Side-chain swaps in a minibinder against a Rieske domain-containing protein

The target is a Rieske domain-containing protein: MGEMVKVAQKKDVAQSKGVAVEAGGRKVALFNVGGKYYAIDDECTHAGGSLSEGELDGHTVTCPWHGAEFDVQTGQVVGAPADVDVKGYKVVVDGEDIKIEV

Starting binder: DFKERIKMFDKRGFKSVREAYNLIRDRFPVRLKNLYQKIKAGRLSNFEIIKKFFNIIKSLILDLLYLPYFIIKKKLGLQ

The two are predicted to dock like this:
């Protein structure tokens, strides 16, 4: 099993927003969708744009550089031009703390 | 929302207004194509289609507003 790492508190991630966090030396995009939290790699697999800075629409984030789309629940590509998934991470909310398994 | 977009584009580090315009020009059709593919797949309600289309248009308008900001920033040396 991976290591659980505290990366944020609930107050740090507004509804329908993403933030970049660090977990185990990895840059991770953490999103709040309807009070549930999801985590995927921050780096878009197409050209390296920051997914935490992308537009979030439901569970779909759009990379701010070239418009690639990813499902924040799984890390799967759901829109071109990316064609390689990003890694998704297990998120656990412990009180006010948000933890990610790396 | 516009302030967040400025921060994102400034972080990207465009060397010229032409480079910024080219990215904005190229990204917009991609977003429309992705929406069209989802429509063809039958996964979206009419409401979802309208909402996603509106968001794409809003995004384009906000992107285009970055261009005069970039020009002014360059002229004033605020890099």
């Amino acid at each position: 099993m991976g290591e659980m790492v505290k990366v944020a508190q609930k107050k740090d991630v507004a509804q329908s927003k993403g933030v970049a966090v660090e977990a185990g030396g990895r840059k991770v995009a953490l999103f709040n969708v309807g009070g549930k939290y999801y985590a995927i790699d921050d780096e878009c697999t197409h050209a390296g744009g920051s997914l935490s800075e992308g537009e979030l629409d439901g569970h779909t984030v759009t990379c701010p550089w070239h418009g690639a789309e990813f499902d924040v629940q799984t890390g799967q590509v759901v829109g071109a031009p990316a064609d390689v998934d990003v890694k998704g991470y297990k998120v656990v909310v412990d009180g006010e703390d948000i933890k990610i398994e790396v | 929302d516009f302030k967040e977009r400025i921060k994102m584009f400034d972080k990207r580090g465009f060397k010229s207004v032409r480079e910024a315009y080219n990215l904005i020009r190229d990204r917009f059709p991609v977003r429309l194509k992705n929406l069209y593919q989802k429509i063809k797949a039958g996964r979206l309600s009419n409401f979802e289609i309208i909402k996603k289309f509106f968001n794409i248009i809003k995004s384009l308008i906000l992107d285009l507003l970055y261009l005069p900001y970039f020009i002014i920033k360059k002229k004033l040396g605020l890099q």

Every structure and every effect on binding described here is computed rather than measured, and rests on how a structure prediction model judges the interface.

What does the binder swap R31->E do to the starting design?

Prediction: The mutant is expected to be a weaker binder. R31, on helix 2, forms a salt bridge with target E55 and rests against target T62. With glutamate there, the binder cannot be placed reliably, plausibly because an attraction to E55 becomes a repulsion. The starting design remains the baseline, the best design so far, on which each new mutant is built.

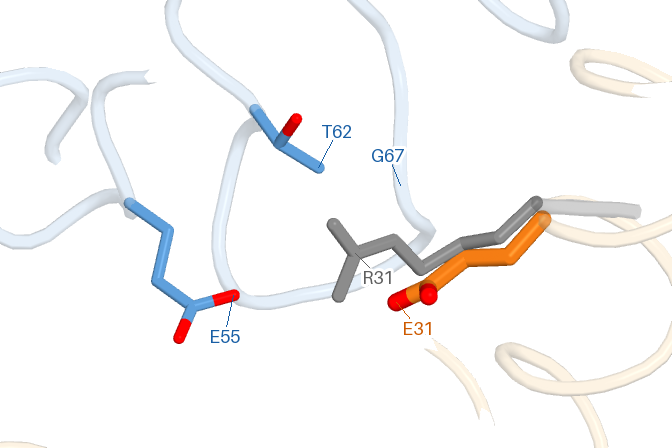
R31->E is shown with the old side chain in gray, the new one in orange, and target E55, T62 and G67 in blue. In every panel, a dashed line is a polar contact in that particular model; the discussion ignores those that don't recur across predictions.

How does the binder fare with L23->M and K33->Y together on helix 2?

Prediction: Predicted affinity rises. M23 lies against target W65, as the leucine does, while Y33 gains a contact with target A80 where the lysine has no steady partner. The added ring may bury more surface, or the flexible methionine may fit the tryptophan better, but neither swap is tested alone. Both enter the baseline.

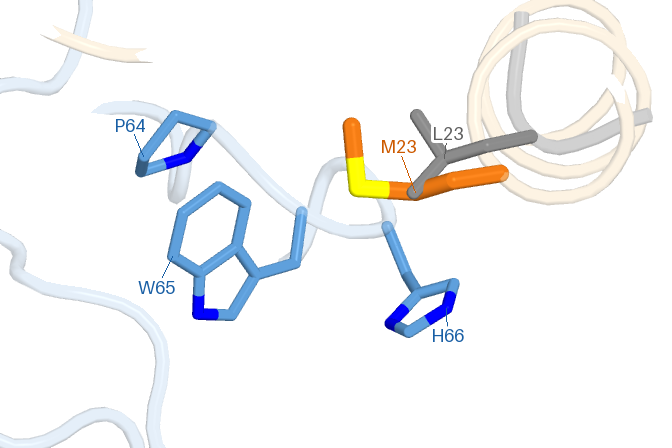
L23->M is shown beside target P64, W65 and H66.

What follows from R12->L on binder helix 1?

Prediction: This mutant is predicted to bind more weakly. Leucine keeps the arginine's contact with target W65, and binder K11 is no longer close to the like charge of target K27, so the contacts do not explain the loss. Arginine's flat, charged end may simply suit a tryptophan ring better. R12 stays.

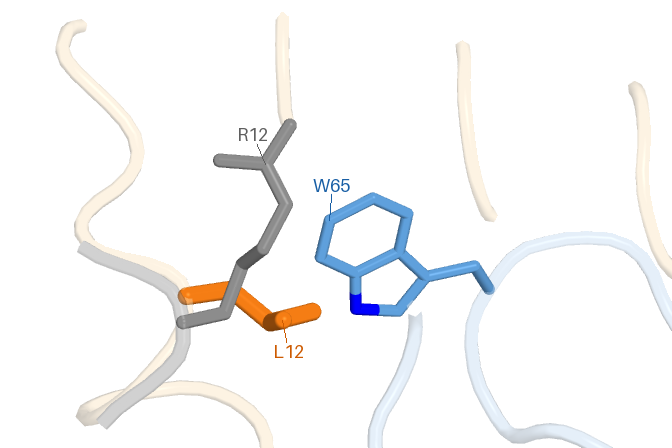
R12->L is shown next to target W65.

How does M8->K on binder helix 1 affect the interface?

Prediction: The modelled interface deteriorates. M8 nestles against target E53 and P64, whereas the lysine mutant finds no dependable docking position. Although lysine could in principle pair with E53, an uncharged side chain probably sits better on the nonpolar proline ring. The baseline keeps M8.

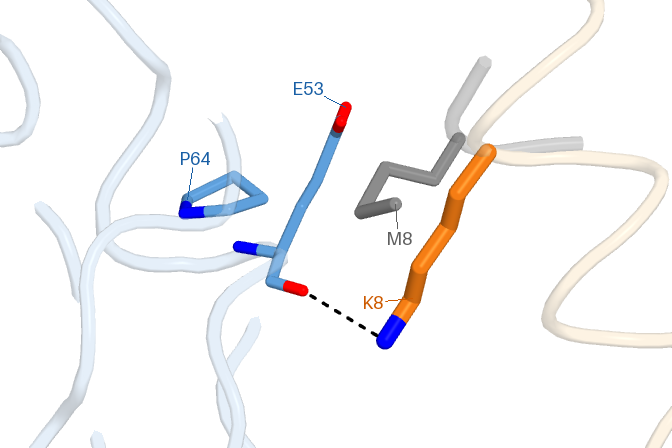
M8->K appears with target E53 and P64.

What happens with R31->H on binder helix 2?

Prediction: Predicted affinity falls sharply. The arginine's salt bridge to target E55 and its packing against target T62 give way to an uncertain binding arrangement. Histidine is shorter and mostly neutral, so it likely supplies neither the reach nor the charge. The swap is dropped.

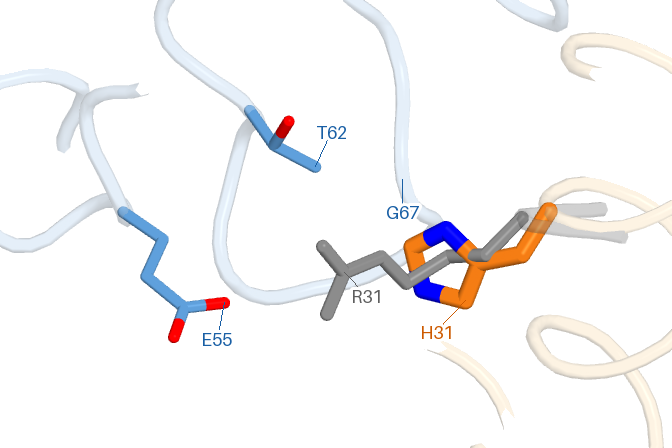
R31->H is drawn with target E55, T62 and G67.

And what does R31->Y do at the same position?

Prediction: The mutant is expected to be a much weaker binder, and R31 stays. Again the complex has no trustworthy geometry. Tyrosine is large and can donate a hydrogen bond, but it cannot replace the salt bridge to target E55. Together with glutamate and histidine, it suggests that this site favors a long, positively charged side chain.

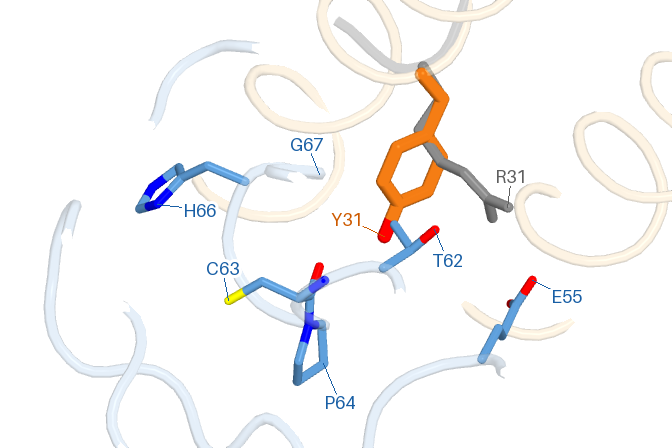
R31->Y is laid onto the earlier design's pose, near target E55, T62, P64 and H66.

What is the effect of R27->K on binder helix 2?

Prediction: The mutant is predicted to bind far more tightly, and it becomes the baseline. Before the swap, R27 forms a salt bridge with target E55, hydrogen bonds to the backbone of target P64, and leans on target P64 and H66. Lysine gives up the salt bridge, keeps the rest and adds contact with target G67. Its slimmer tip may fit this loop better, though the contacts alone hardly account for so large a gain.

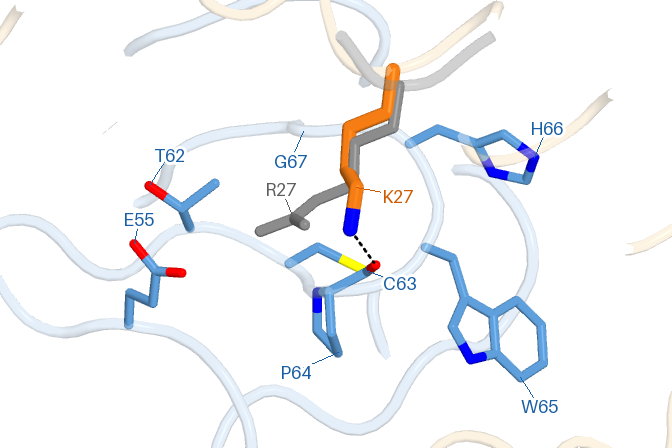
R27->K is shown with target E55 and the target loop from T62 to G67.

How does the binder respond to S59->D on helix 3?

Prediction: Predicted affinity decreases. Serine hydrogen bonds to target E55, whereas aspartate puts a negative charge beside it. Binder R5 also loses its salt bridge to E55, and binder K27 its packing against target P64, which suggests that the repulsion unsettles neighboring contacts. S59 is retained.

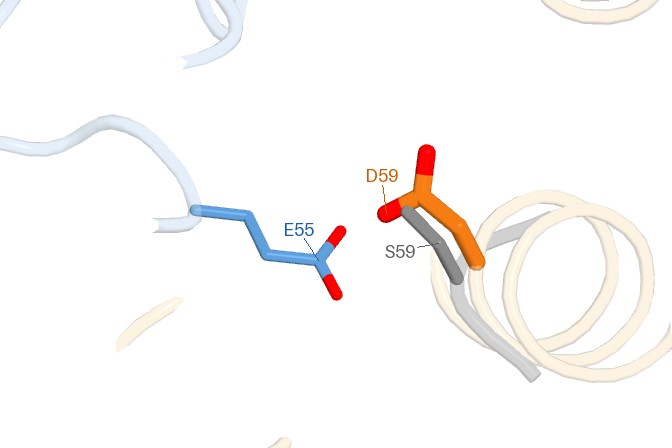
S59->D is drawn beside target E55.

What does R5->K on binder helix 1 do?

Prediction: Predicted affinity is essentially unchanged. R5 forms a salt bridge with target E55, which the lysine only grazes. That bridge may be dispensable because binder R31 and S59 also engage E55. The baseline keeps R5.

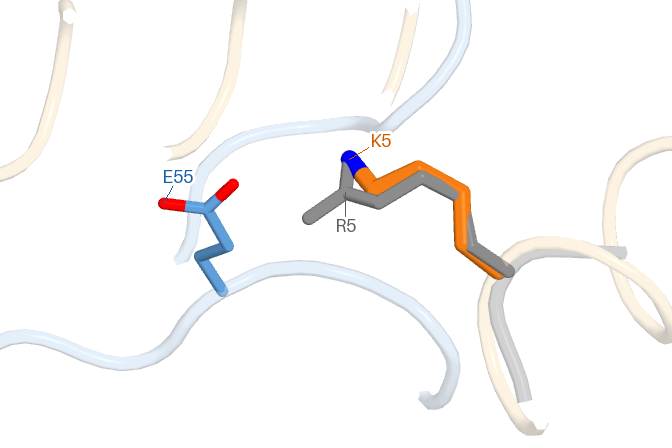
R5->K appears next to target E55.

What comes of M8->F on binder helix 1?

Prediction: The modelled interface deteriorates greatly. Phenylalanine preserves the contacts with target E53 and P64 and also reaches target W65, so lost contacts are not the explanation. A rigid ring may fit poorly where methionine can bend. Read alongside the lysine mutant, this points to a side chain that is both flexible and nonpolar, and M8 stays.

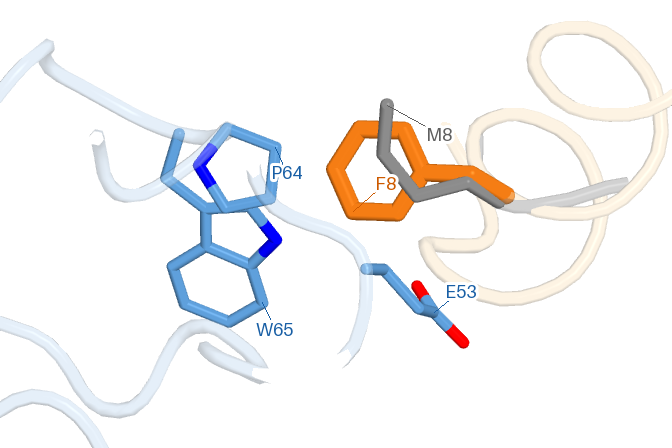
M8->F is shown among target E53, P64 and W65.

How does M23->I on binder helix 2 compare with the baseline?

Prediction: It is predicted to bind far more weakly. Methionine lies against target W65, but isoleucine only brushes that residue and target H66. Being shorter and branched near the backbone, isoleucine probably cannot extend to the ring as methionine and leucine do. M23 is kept.

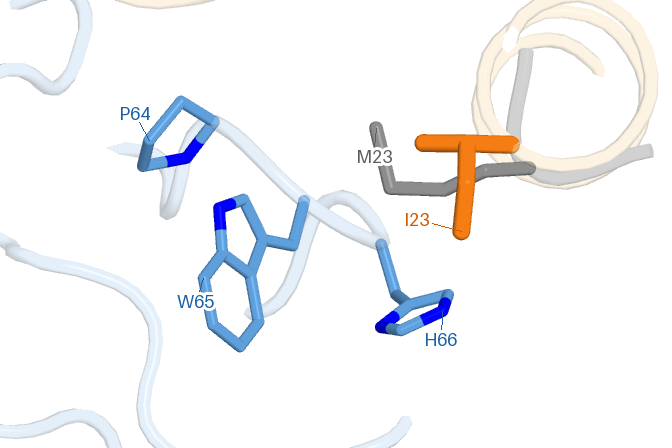
M23->I is drawn with target P64, W65 and H66.

What happens with K52->R on binder helix 3?

Prediction: The mutant is expected to bind about as well as the baseline. Either residue forms a salt bridge with target D57, and arginine adds some packing against it. Binder K38 also gains a hydrogen bond to the backbone of target V78. These additions seem to matter little once the charges are paired, and K52 remains.

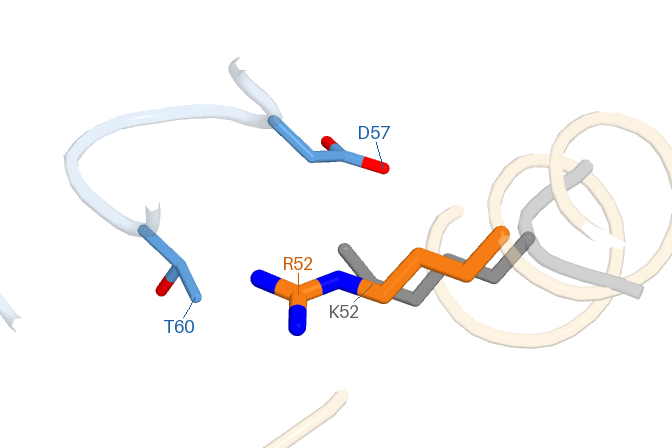
K52->R appears with target D57 and T60.

What is the result of M23->Y on binder helix 2?

Prediction: Predicted affinity decreases steeply. Methionine's contact with target W65 is not traded for any convincing ring stacking, as the binder's placement becomes uncertain. Tyrosine may be too bulky or rigid here, and the isoleucine result likewise suggests a site sensitive to shape. The baseline is unchanged.

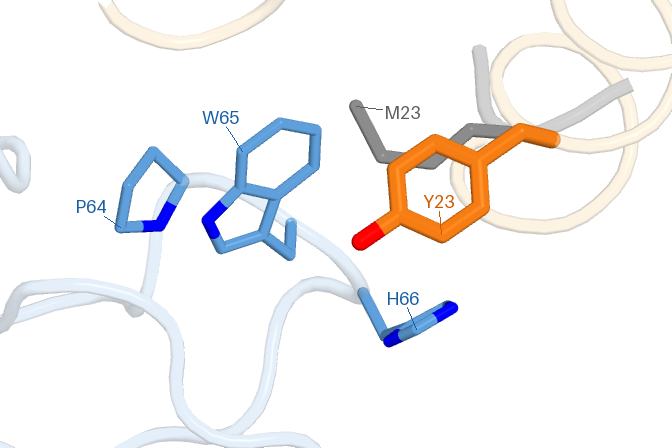
M23->Y is shown near target P64, W65 and H66.

How do the binder swaps K27->E on helix 2 and S59->K on helix 3 act together?

Prediction: The double mutant is expected to be a far weaker binder. In the baseline, binder K27 hydrogen bonds to the backbone of target P64 and binder S59 to target E55, but the mutant has no reliable bound arrangement. Glutamate cannot donate a hydrogen bond to a backbone carbonyl, and lysine may be too long for the serine's place despite its suitable charge. Either swap could be responsible, and neither is kept.

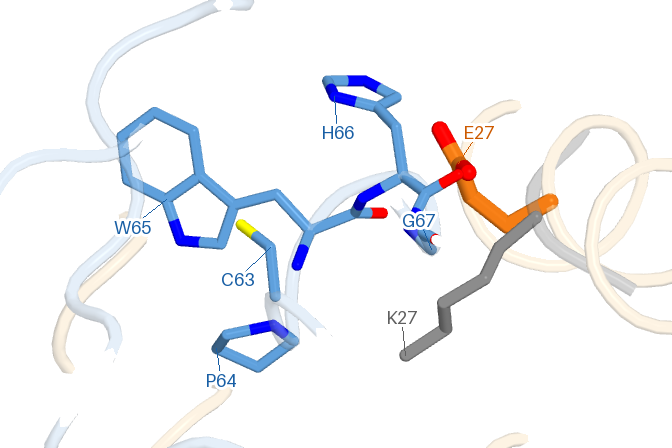
K27->E is laid onto the earlier design's pose, beside target residues C63 to G67.

What about K27->T combined with V30->Y, both on binder helix 2?

Prediction: Predicted affinity falls a long way. Threonine still touches target H66, but it loses the lysine's contacts with target P64 and G67 and hydrogen bonds to the backbone of target W65 instead. Y30 settles against target H66, A80 and P81, which valine only skims. The shorter reach at position 27 may be costly, or the tyrosine may crowd the loops, and the pair cannot be separated. Both swaps are set aside.

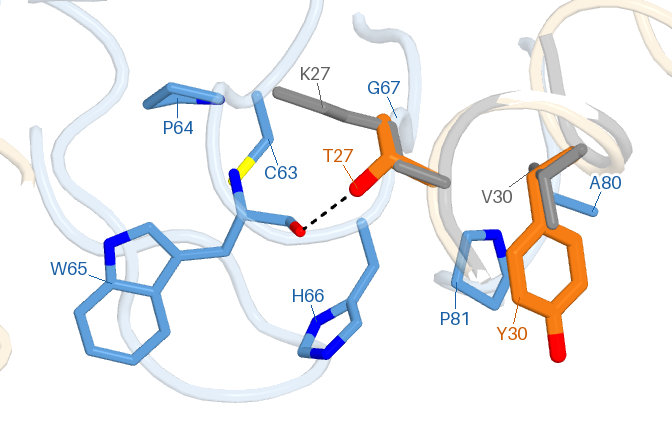
K27->T and V30->Y are shown with target residues C63 to G67, A80 and P81.

What does K51->R on binder helix 3 do?

Prediction: The modelled interface improves. K51 has no lasting contact with the target, whereas arginine forms a salt bridge with target D57 alongside binder K52. Its longer reach and broader charged end probably bring the aspartate within range. The swap joins the baseline.

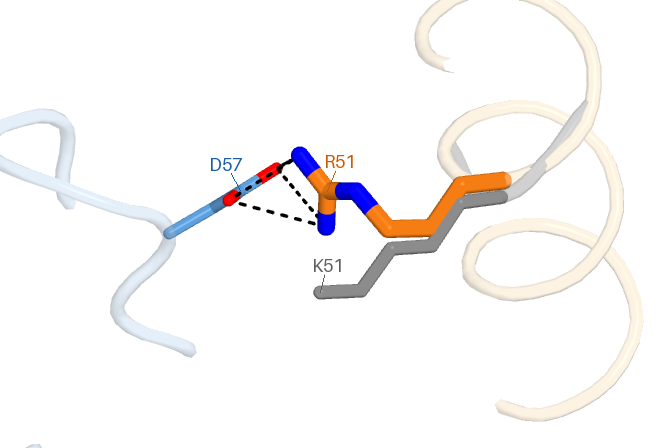
K51->R is drawn next to target D57.

The best design overall carries L23->M, R27->K, K33->Y and K51->R, and it is predicted to bind far more tightly than the starting binder.

Its sequence is: DFKERIKMFDKRGFKSVREAYNMIRDKFPVRLYNLYQKIKAGRLSNFEIIRKFFNIIKSLILDLLYLPYFIIKKKLGLQ

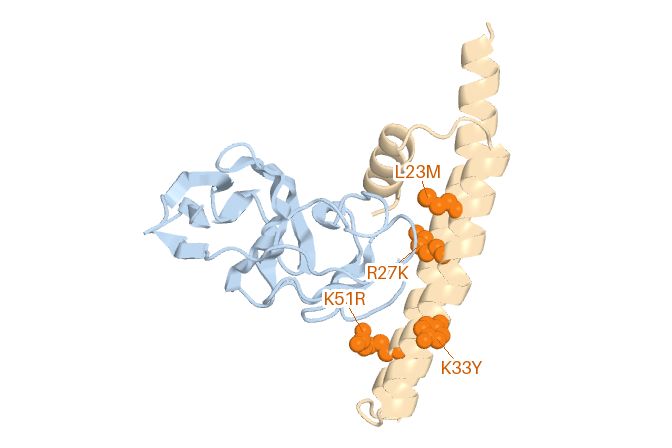
The whole final complex is shown with the target in pale blue, the binder in pale orange, and the side chains that differ from the start as orange spheres.

The predictions favor a binder that meets the target's acidic residues with positive charge. Binder R31 is the preferred partner for target E55, supported by the small hydrogen-bonding S59, while position 5 accepts arginine or lysine. Target D57 is best met by arginine at binder position 51 and either basic residue at 52. Binder K11 and K38 pair with target E53 and E69, and binder N34 hydrogen bonds to the backbone of target G67 and A80, though no swap tests these positions.

Along the target loop from P64 to G67, the predictions favor long, flexible binder side chains: methionine at 8 against P64, arginine at 12 and methionine at 23 against W65, and especially lysine at 27 for the backbone of P64. Binder Y33 adds contact with target A80, although its benefit is seen only together with M23. The changes to avoid are negative charges near target E55, loss of the arginine at 31 or 12, aromatic rings at 8 or 23, and branching close to the backbone at 23. Extra contact alone does not reliably raise predicted affinity.